Designing a minibinder against bacterial S-adenosylmethionine decarboxylase

The target is a bacterial S-adenosylmethionine decarboxylase: MELLLDCQGCDLAVARDRKALTAYVRELVAAIDVRPFGEPRIEHFATHDPDKAGYSLVQFIETSSIVAHFVDRSGDAYIDIFSCKPFDDRVAIEVTQRSFRPRAIKALFVERDATAKSFEVATTPSVP

Our starting design is a 63-residue minibinder: SQEELDLVLAIMRRQLKIILAFAKEDGNSPELKELVEFQFGHYKAFMKRHGIKDVTLEEFLKQ

Predicted structure:
């Protein structure tokens, strides 16, 4: 199961703060009831392209992962929750919305099981 | 729709690139390389379900 969240207009005070990102990851992991392996790895990637520069994070989970990148210039965020076990996508979206207060979220849901829906795209308005 | 499928593939490609950047930063961490292979395996299965040609990781990342 994989949930991909494309966020627009995230709160930059949060998205540019390593401590806030750590708190988000810990809250997200607890809320979707997954077992983290180690601490979140959070680094600011100074790319050659300033339009893409910002924090990236990786949280290992047993047989799973959370990977995200936050763009300094735009407030865009690209969050990927990949799990071998099912999790509540509504909860994951709610934690993300509360933490970053994005202007808009596009949620892409990809099932791994051949008998399930292959993918589903939804746009969820953010709470202003 | 085909536009939604193209968006999904672009997002999947971007996520693999993020993990690979971490792998390089972390001295070619075997855990991060395993994660890339695991996630790409999932993406290959997704692509197969949607009739997309089988490609290598390198070919996928260049699209």
């Amino acid at each position: 199961m994989e949930l991909l969240l494309d966020c627009q207009g995230c709160d930059l005070a949060v998205a540019r703060d390593r401590k806030a990102l750590t708190a988000y990851v810990r809250e997200l992991v607890a809320a979707i009831d997954v077992r983290p392996f180690g601490e979140p790895r959070i680094e600011h990637f100074a790319t050659h392209d300033p339009d893409k520069a910002g924090y990236s994070l990786v949280q290992f989970i047993e047989t799973s992962s959370i990977v995200a990148h936050f763009v300094d210039r735009s407030g865009d965020a690209y969050i990927d929750i990949f799990s071998c076990k099912p999790f509540d996508d509504r909860v994951a979206i709610e934690v993300t919305q509360r933490s970053f207060r994005p202007r808009a979220i596009k949620a892409l849901f990809v099932e791994r099981d051949a008998t399930a829906k292959s993918f589903e795209v939804a746009t969820t308005p953010s709470v202003p | 729709s085909q536009e939604e499928l193209d968006l999904v593939l672009a997002i999947m490609r971007r996520q693999l690139k993020i993990i690979l950047a971490f792998a390089k930063e972390d001295g070619n961490s075997p855990e991060l390389k395993e994660l890339v292979e695991f996630q790409f395996g999932h993406y290959k299965a997704f692509m197969k379900r949607h009739g997309i040609k089988d490609v290598t990781l390198e070919e996928f990342l260049k699209q």

The site is mostly a surface of beta strands, crossed by two binder helices. The target offers hydrophobic side chains, including Phe45, Val58, Phe60, Val67 and Phe82, alongside the acidic Glu2, Asp6, Glu43 and Asp80 and the basic Arg41. Every structure and every effect on binding here is a computed estimate, presumably reasonable but never measured.

Does E4P/L32M/R49K raise, lower or preserve binding? It is predicted to lower it. In the starting design, Glu4 lies against target Phe119, Leu32 covers target Val58 and Phe60, and Arg49 hydrogen-bonds to the backbone of target Glu111. The variant cannot be placed reliably, so its contacts are unknown. Proline may disturb the first helix, but no single mutation can be blamed. The starting design remains the current lead.

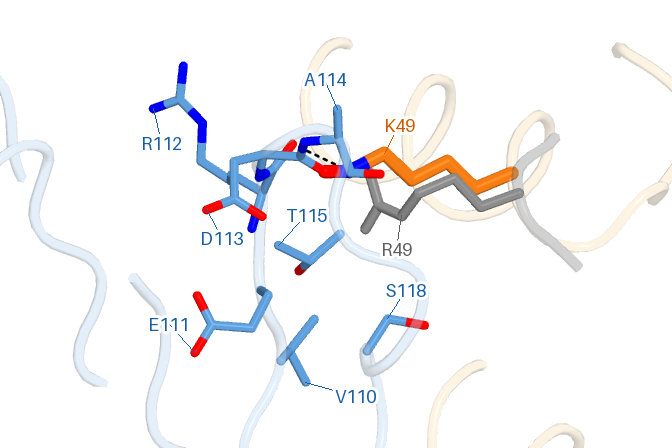
R49K near target Glu111 and Arg112, with the old side chain gray, the new one orange and target residues blue. Dashes in these pictures mark polar contacts in a single prediction; only those that persist from model to model count as bonds in the text.

Does R14K improve binding? No, the prediction is roughly neutral, and we keep arginine. Binder Arg14 forms a salt bridge with target Asp6 and rests against target Tyr78; lysine keeps only the ring contact. Other contacts shift too, and a new salt bridge from binder Glu31 to target Arg41 may help offset the loss.

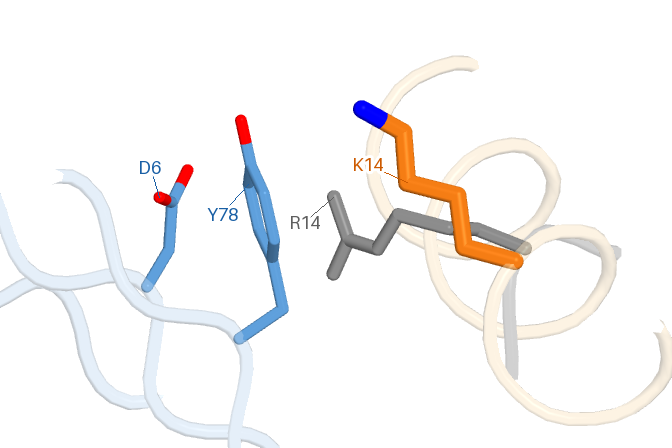
R14K beside target Asp6 and Tyr78.

Does E4R/A21D/F22Y leave binding intact? No, it impairs predicted binding and is dropped. Binder Ala21 and Phe22 originally sit against target Phe45, with Phe22 also reaching target Val58, while binder Glu4 meets target Phe119. The variant has no dependable placement. Aspartate beside an aromatic ring could be costly, though its effect is not isolated.

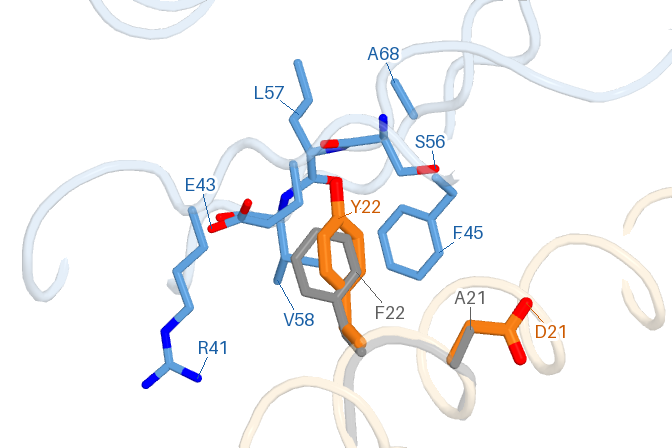
F22Y and A21D, laid onto the earlier design's pose, near target Glu43, Phe45 and Val58.

Would swapping the current lead for Q39R/I52V improve our hit? Yes, it is a predicted improvement, and it becomes the current lead. On the second helix, binder Gln39 hydrogen-bonds to target Ser65 and Asp80 and touches target Phe82. Arginine keeps the Ser65 and Phe82 interactions while forming salt bridges with target Glu2 and Asp80. A positive charge between these acids is a plausible explanation. Binder loop position 52 has no lasting target contact before or after, but the mutations are not tested apart.

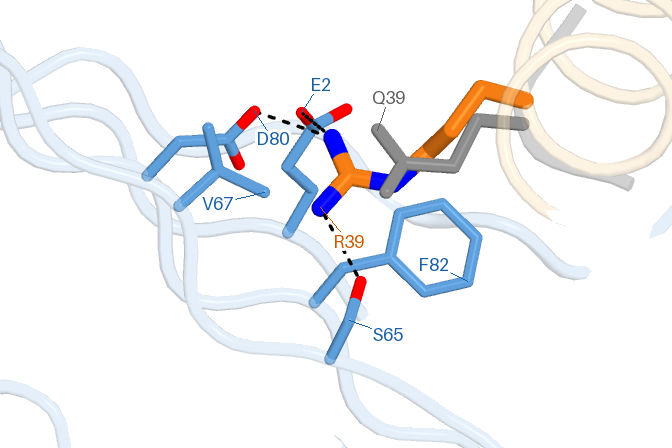
Q39R among target Glu2, Ser65, Asp80 and Phe82.

Is binding gained or reduced with L32A/L35V? Greatly reduced, the prediction says, so both leucines stay. On the second helix, binder Leu32 covers target Val58 and Phe60, and binder Leu35 meets target Ser65. With both shortened, no convincing bound arrangement emerges. The pair probably supplies needed hydrophobic bulk.

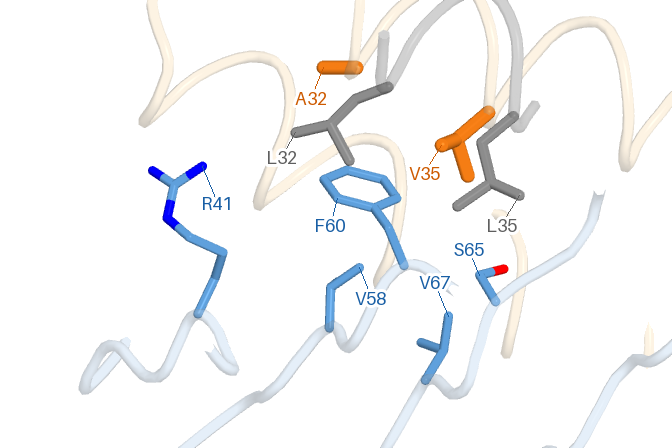
L32A and L35V near target Val58, Phe60 and Ser65.

In the model, does L7Q/I18Y/F22Y tighten or loosen the complex? Neither, to any clear degree, and the current lead stands. Binder Gln7 hydrogen-bonds to target Lys106, which leucine only grazes. Binder Tyr18 retains isoleucine's contacts with target His69 and Tyr78, and binder Tyr22 keeps phenylalanine's partners except target Arg41. Tyrosine at 22 is thus tolerated in this combination.

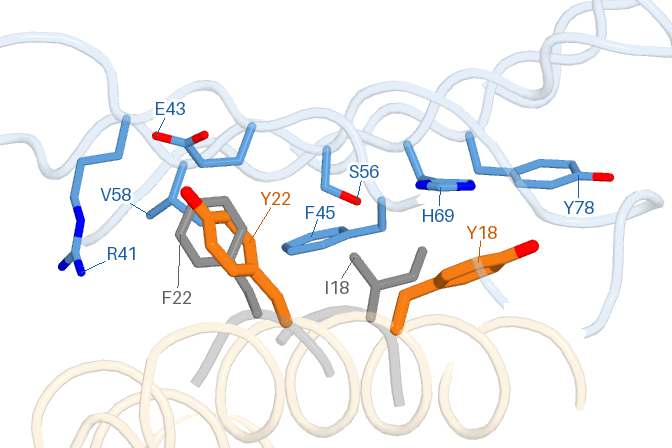
F22Y and I18Y with target Phe45, Val58, His69 and Tyr78.

Will E4I/L35E raise, lower or preserve binding? It lowers computed binding and is set aside. Binder position 4 trades its contact with target Phe119 for a faint one with target Leu108. Binder Glu35 hydrogen-bonds to target Ser64 and Ser65, which leucine's side chain cannot do, but binder Leu32 loses target Val58. The new bonds may not repay the cost of partly burying a charge, although either mutation could be responsible.

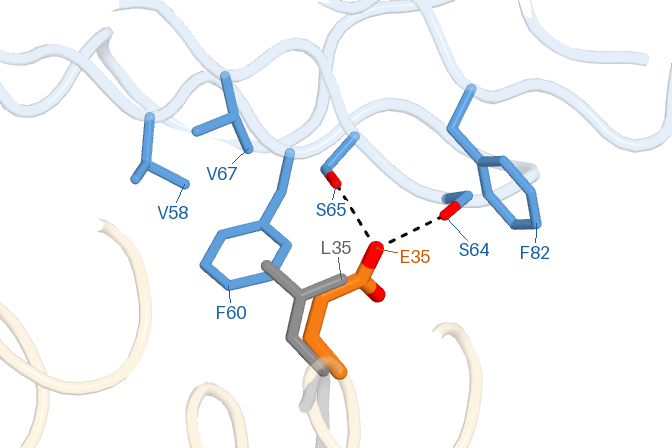
L35E beside target Phe60, Ser64 and Ser65.

Does I11L/F22M/L32F improve binding? No, predicted binding is about the same, and nothing is carried forward. Binder Leu11 keeps target Leu108 but loses target Leu4. Binder Met22 covers phenylalanine's patch plus target Ile42, and binder Phe32 adds target Arg41 to leucine's partners. These positions appear to accept some exchange among hydrophobic side chains.

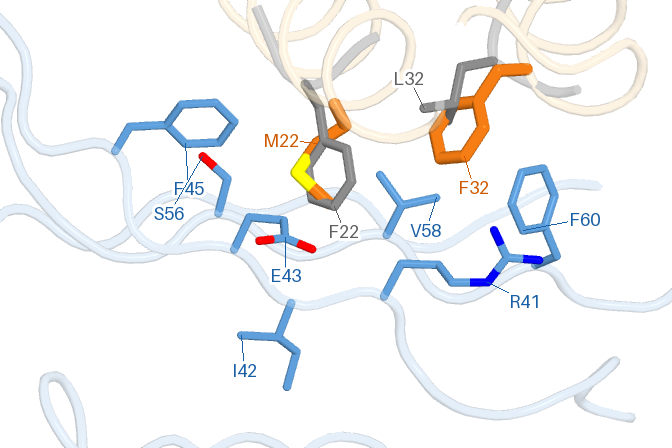
F22M and L32F with target Arg41, Phe45, Val58 and Phe60.

Does E4K/I11A/F22M leave binding intact? Yes, and it is predicted to improve it, so this becomes the current lead. Binder Lys4 keeps target Phe119 and adds target Val121, while binder Ala11 draws back from target Leu4 and Leu108. Binder Met22 holds target Arg41 and Ser56 through Val58 but gives up Glu43 and Phe45. Binder Ile18 also gains target Val67. This mixture of gains and losses does not clearly explain the result.

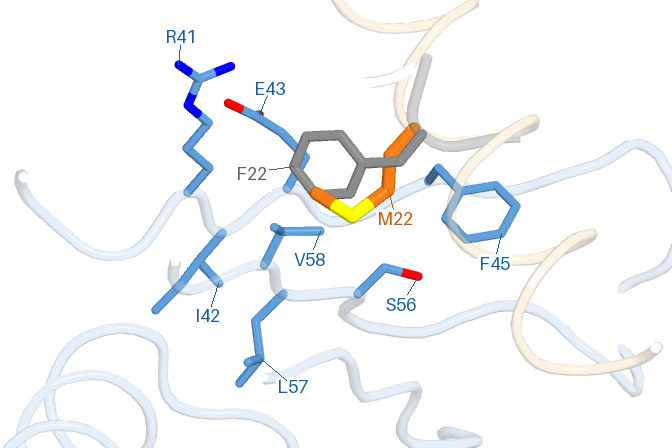
F22M near target Arg41, Ser56, Leu57 and Val58.

Would trading the current lead for I18M/I19L give us a better hit? No, it is a predicted setback. On the first helix, binder Met18 adds target Ala68 to the existing Val67 and His69 contacts, and binder Leu19 still meets target Val67. The contacts offer no explanation; perhaps isoleucine's shape fits better at one or both positions. We keep both.

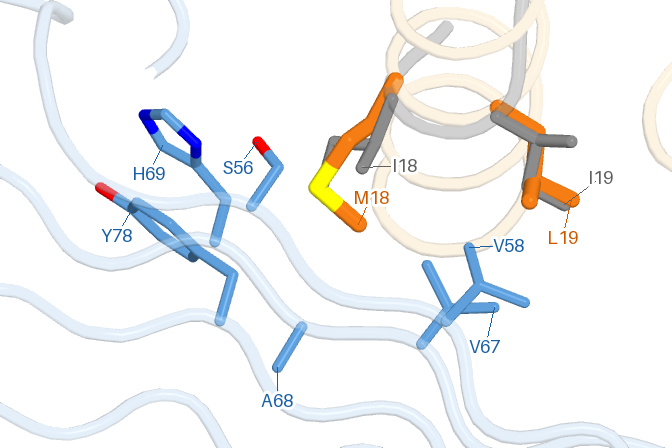
I18M and I19L beside target Val67, Ala68 and His69.

Is binding gained or reduced with L35N? Reduced, by the prediction, so leucine stays. In the current lead, binder Leu35 rests against target Phe60 and Ser65. Asparagine still touches the ring and hydrogen-bonds to the serine. This single mutation suggests that leucine's nonpolar surface is worth more here than a hydrogen bond.

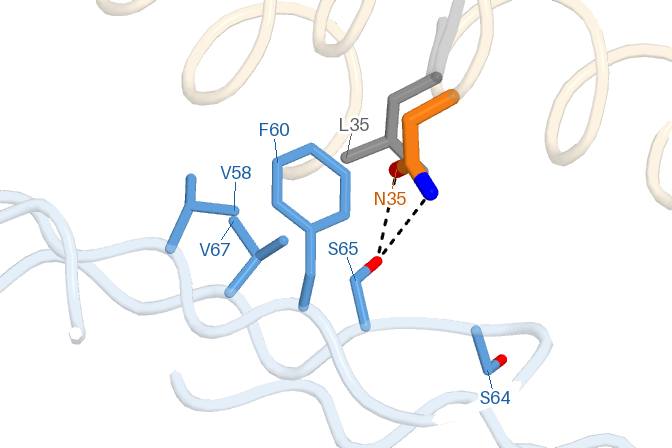
L35N beside target Phe60 and Ser65.

Does L35R tighten or loosen the modelled complex? It loosens it and is not kept. Binder Arg35 retains target Phe60 but exchanges target Ser65 for Ser64, bonding to its backbone. Acidic, neutral polar and basic replacements have all appeared in poorer variants, which suggests a preference for leucine's shape and hydrophobicity.

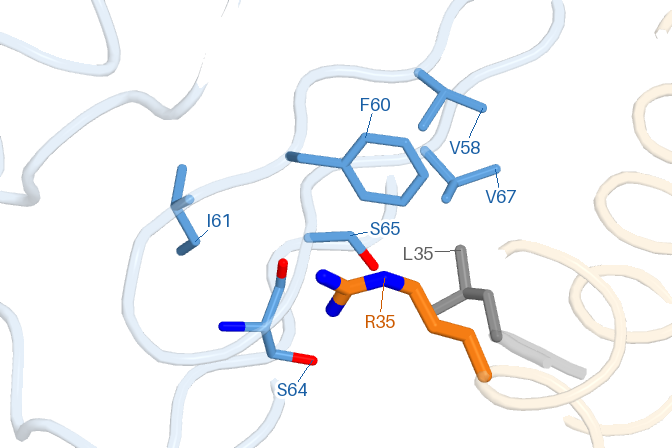
L35R near target Phe60, Ser64 and Ser65.

Does K4F/M12W/L35W raise, lower or preserve binding? It sharply lowers predicted binding and is discarded. In the current lead, Lys4 meets target Phe119 and Val121, Met12 meets target Val110, and Leu35 meets target Phe60 and Ser65. With aromatic replacements, the binder's position becomes uncertain. Crowding is plausible, but we cannot say which ring would cause it.

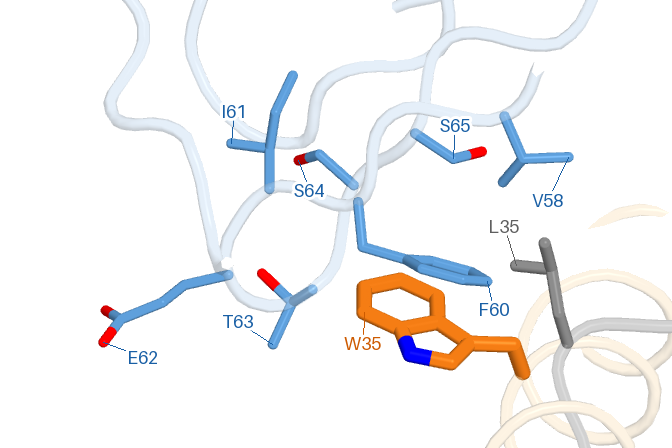
L35W with target Val58, Phe60 and Ser65.

Does E25K improve binding? Yes, according to the model, and the variant becomes the current lead. At the end of the first helix, binder Glu25 only brushes target Phe45. Lysine lies along target Glu43 and Phe45 and hydrogen-bonds to the backbone of target His44. Its long chain and amino tip probably suit this strand, and removing a negative charge near Glu43 may help.

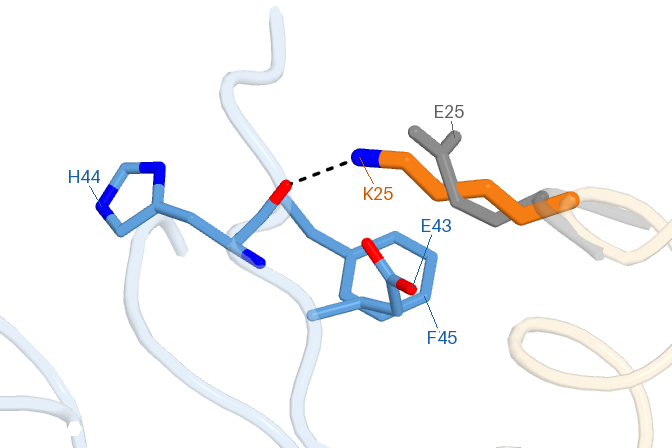
E25K beside target Glu43, His44 and Phe45.

Does Q15T leave binding intact? Yes, and computed binding improves, so threonine joins the current lead. Midway along the first helix, binder Gln15 simply touches target Asp80. Threonine hydrogen-bonds to that acid and also contacts target Val67. Its hydroxyl and methyl groups seem well matched to neighbouring polar and nonpolar partners.

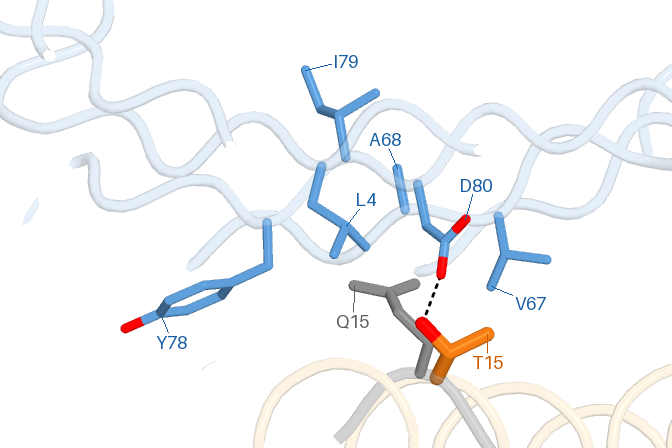
Q15T near target Leu4, Val67 and Asp80.

Would replacing the current lead with I19W improve our hit? No, it is a large predicted setback, and isoleucine stays. Binder Ile19 touches target Val67, and tryptophan extends to target Val58 and Phe60 as well. However, binder Met12 loses target Val110, binder Arg14 loses its salt bridge to target Asp6, and binder Lys25 loses its bond to target His44. The bulky ring may displace the helix, trading local contact for losses along its length.

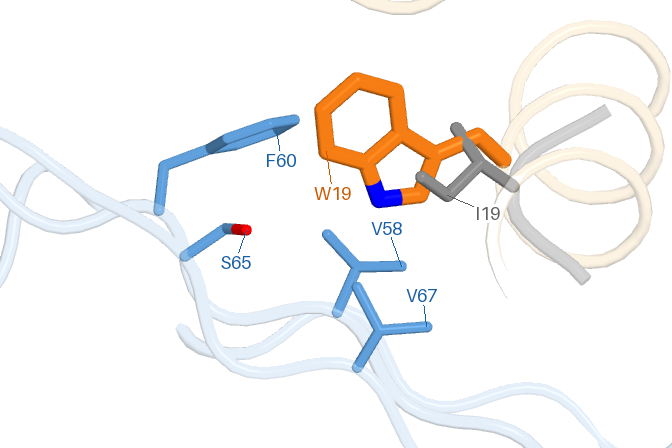
I19W among target Val58, Phe60 and Val67.

Is binding gained or reduced with A45E? Neither; the prediction is essentially unchanged, and we keep alanine. Binder position 45 lies on the second helix, but neither side chain steadily engages the target, which probably explains the indifference.

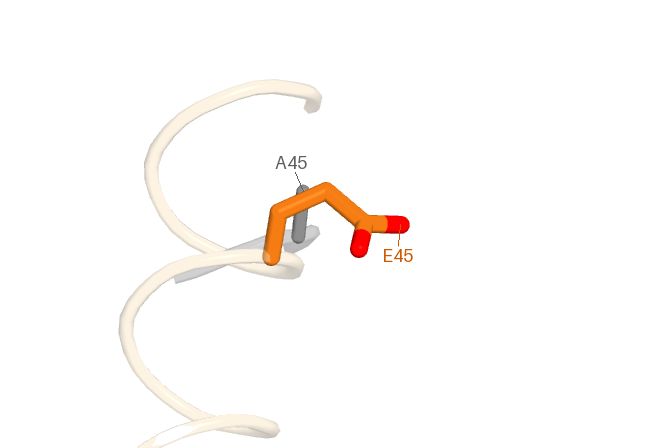
A45E, with no target residue close enough to be drawn.

In the model, does L7F tighten or loosen the complex? Neither; it stays about the same, and the mutation is not adopted. Binder Leu7 skims target Leu108, whereas phenylalanine settles against target Asp6, Lys106 and Leu108. Meanwhile binder Met12 loses target Val110, possibly cancelling the benefit.

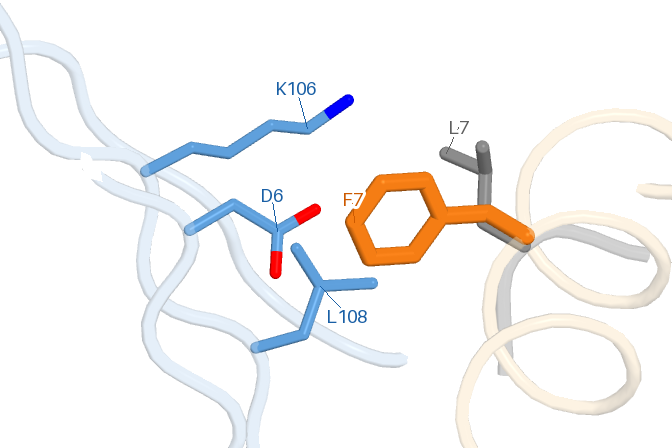
L7F beside target Asp6, Lys106 and Leu108.

Will L32K raise, lower or preserve binding? It is expected to lower it, so leucine remains. Binder Lys32 keeps leucine's contacts with target Val58 and Phe60 but brings a positive charge close to target Arg41. Repulsion, together with placing a charge on a hydrophobic patch, is the likely cost.

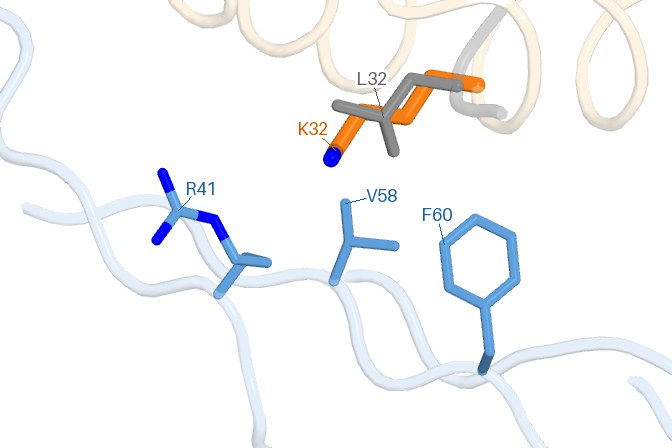
L32K near target Arg41, Val58 and Phe60.

The best design overall carries E4K/I11A/Q15T/F22M/E25K/Q39R/I52V. Its interface is modelled with confidence, and its predicted binding is far better than that of the starting design.

Its sequence is: SQEKLDLVLAAMRRTLKIILAMAKKDGNSPELKELVEFRFGHYKAFMKRHGVKDVTLEEFLKQ

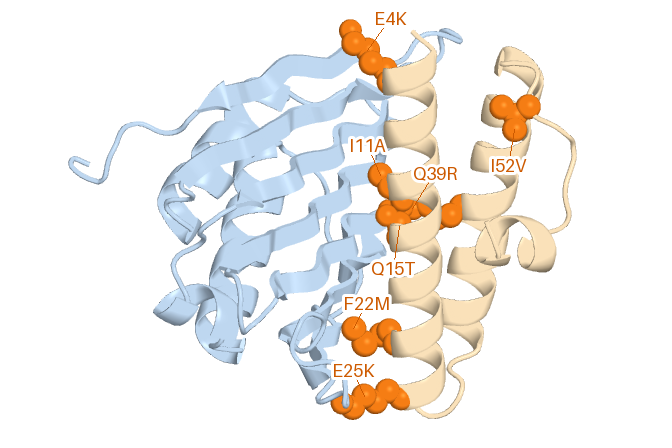
The whole final complex, with the target pale blue, the binder pale orange and side chains that differ from the start as orange spheres.

So what does this target want from a binder? The predictions favor a hydrophobic centre of moderate bulk: binder Ile18 and Ile19 over target Val67, binder Met22 across target Phe45 and Val58, and binder Leu32 and Leu35 against target Phe60. Binder position 22 also tolerates aromatic rings, whereas every variant replacing Leu35 fares worse. Further along, binder Phe38 and His42 cover target Phe82, and binder Met12 and Phe46 cover target Val110, though none is tested alone.

Around that centre, they favor polar groups with matching partners. Binder Thr15 offers a hydroxyl to target Asp80, and binder Lys25 reaches the backbone of target His44. Binder Arg39, introduced together with Val52, bridges target Glu2 and Asp80, while binder Arg14 and Asp26 pair with target Asp6 and Arg41, respectively.

In the binder, the predictions argue against polar or charged side chains at 35, lysine at 32, shrinking both of those leucines together, and tryptophan at 19. An added contact seems most useful when it suits its surroundings and leaves the rest of the interface seated.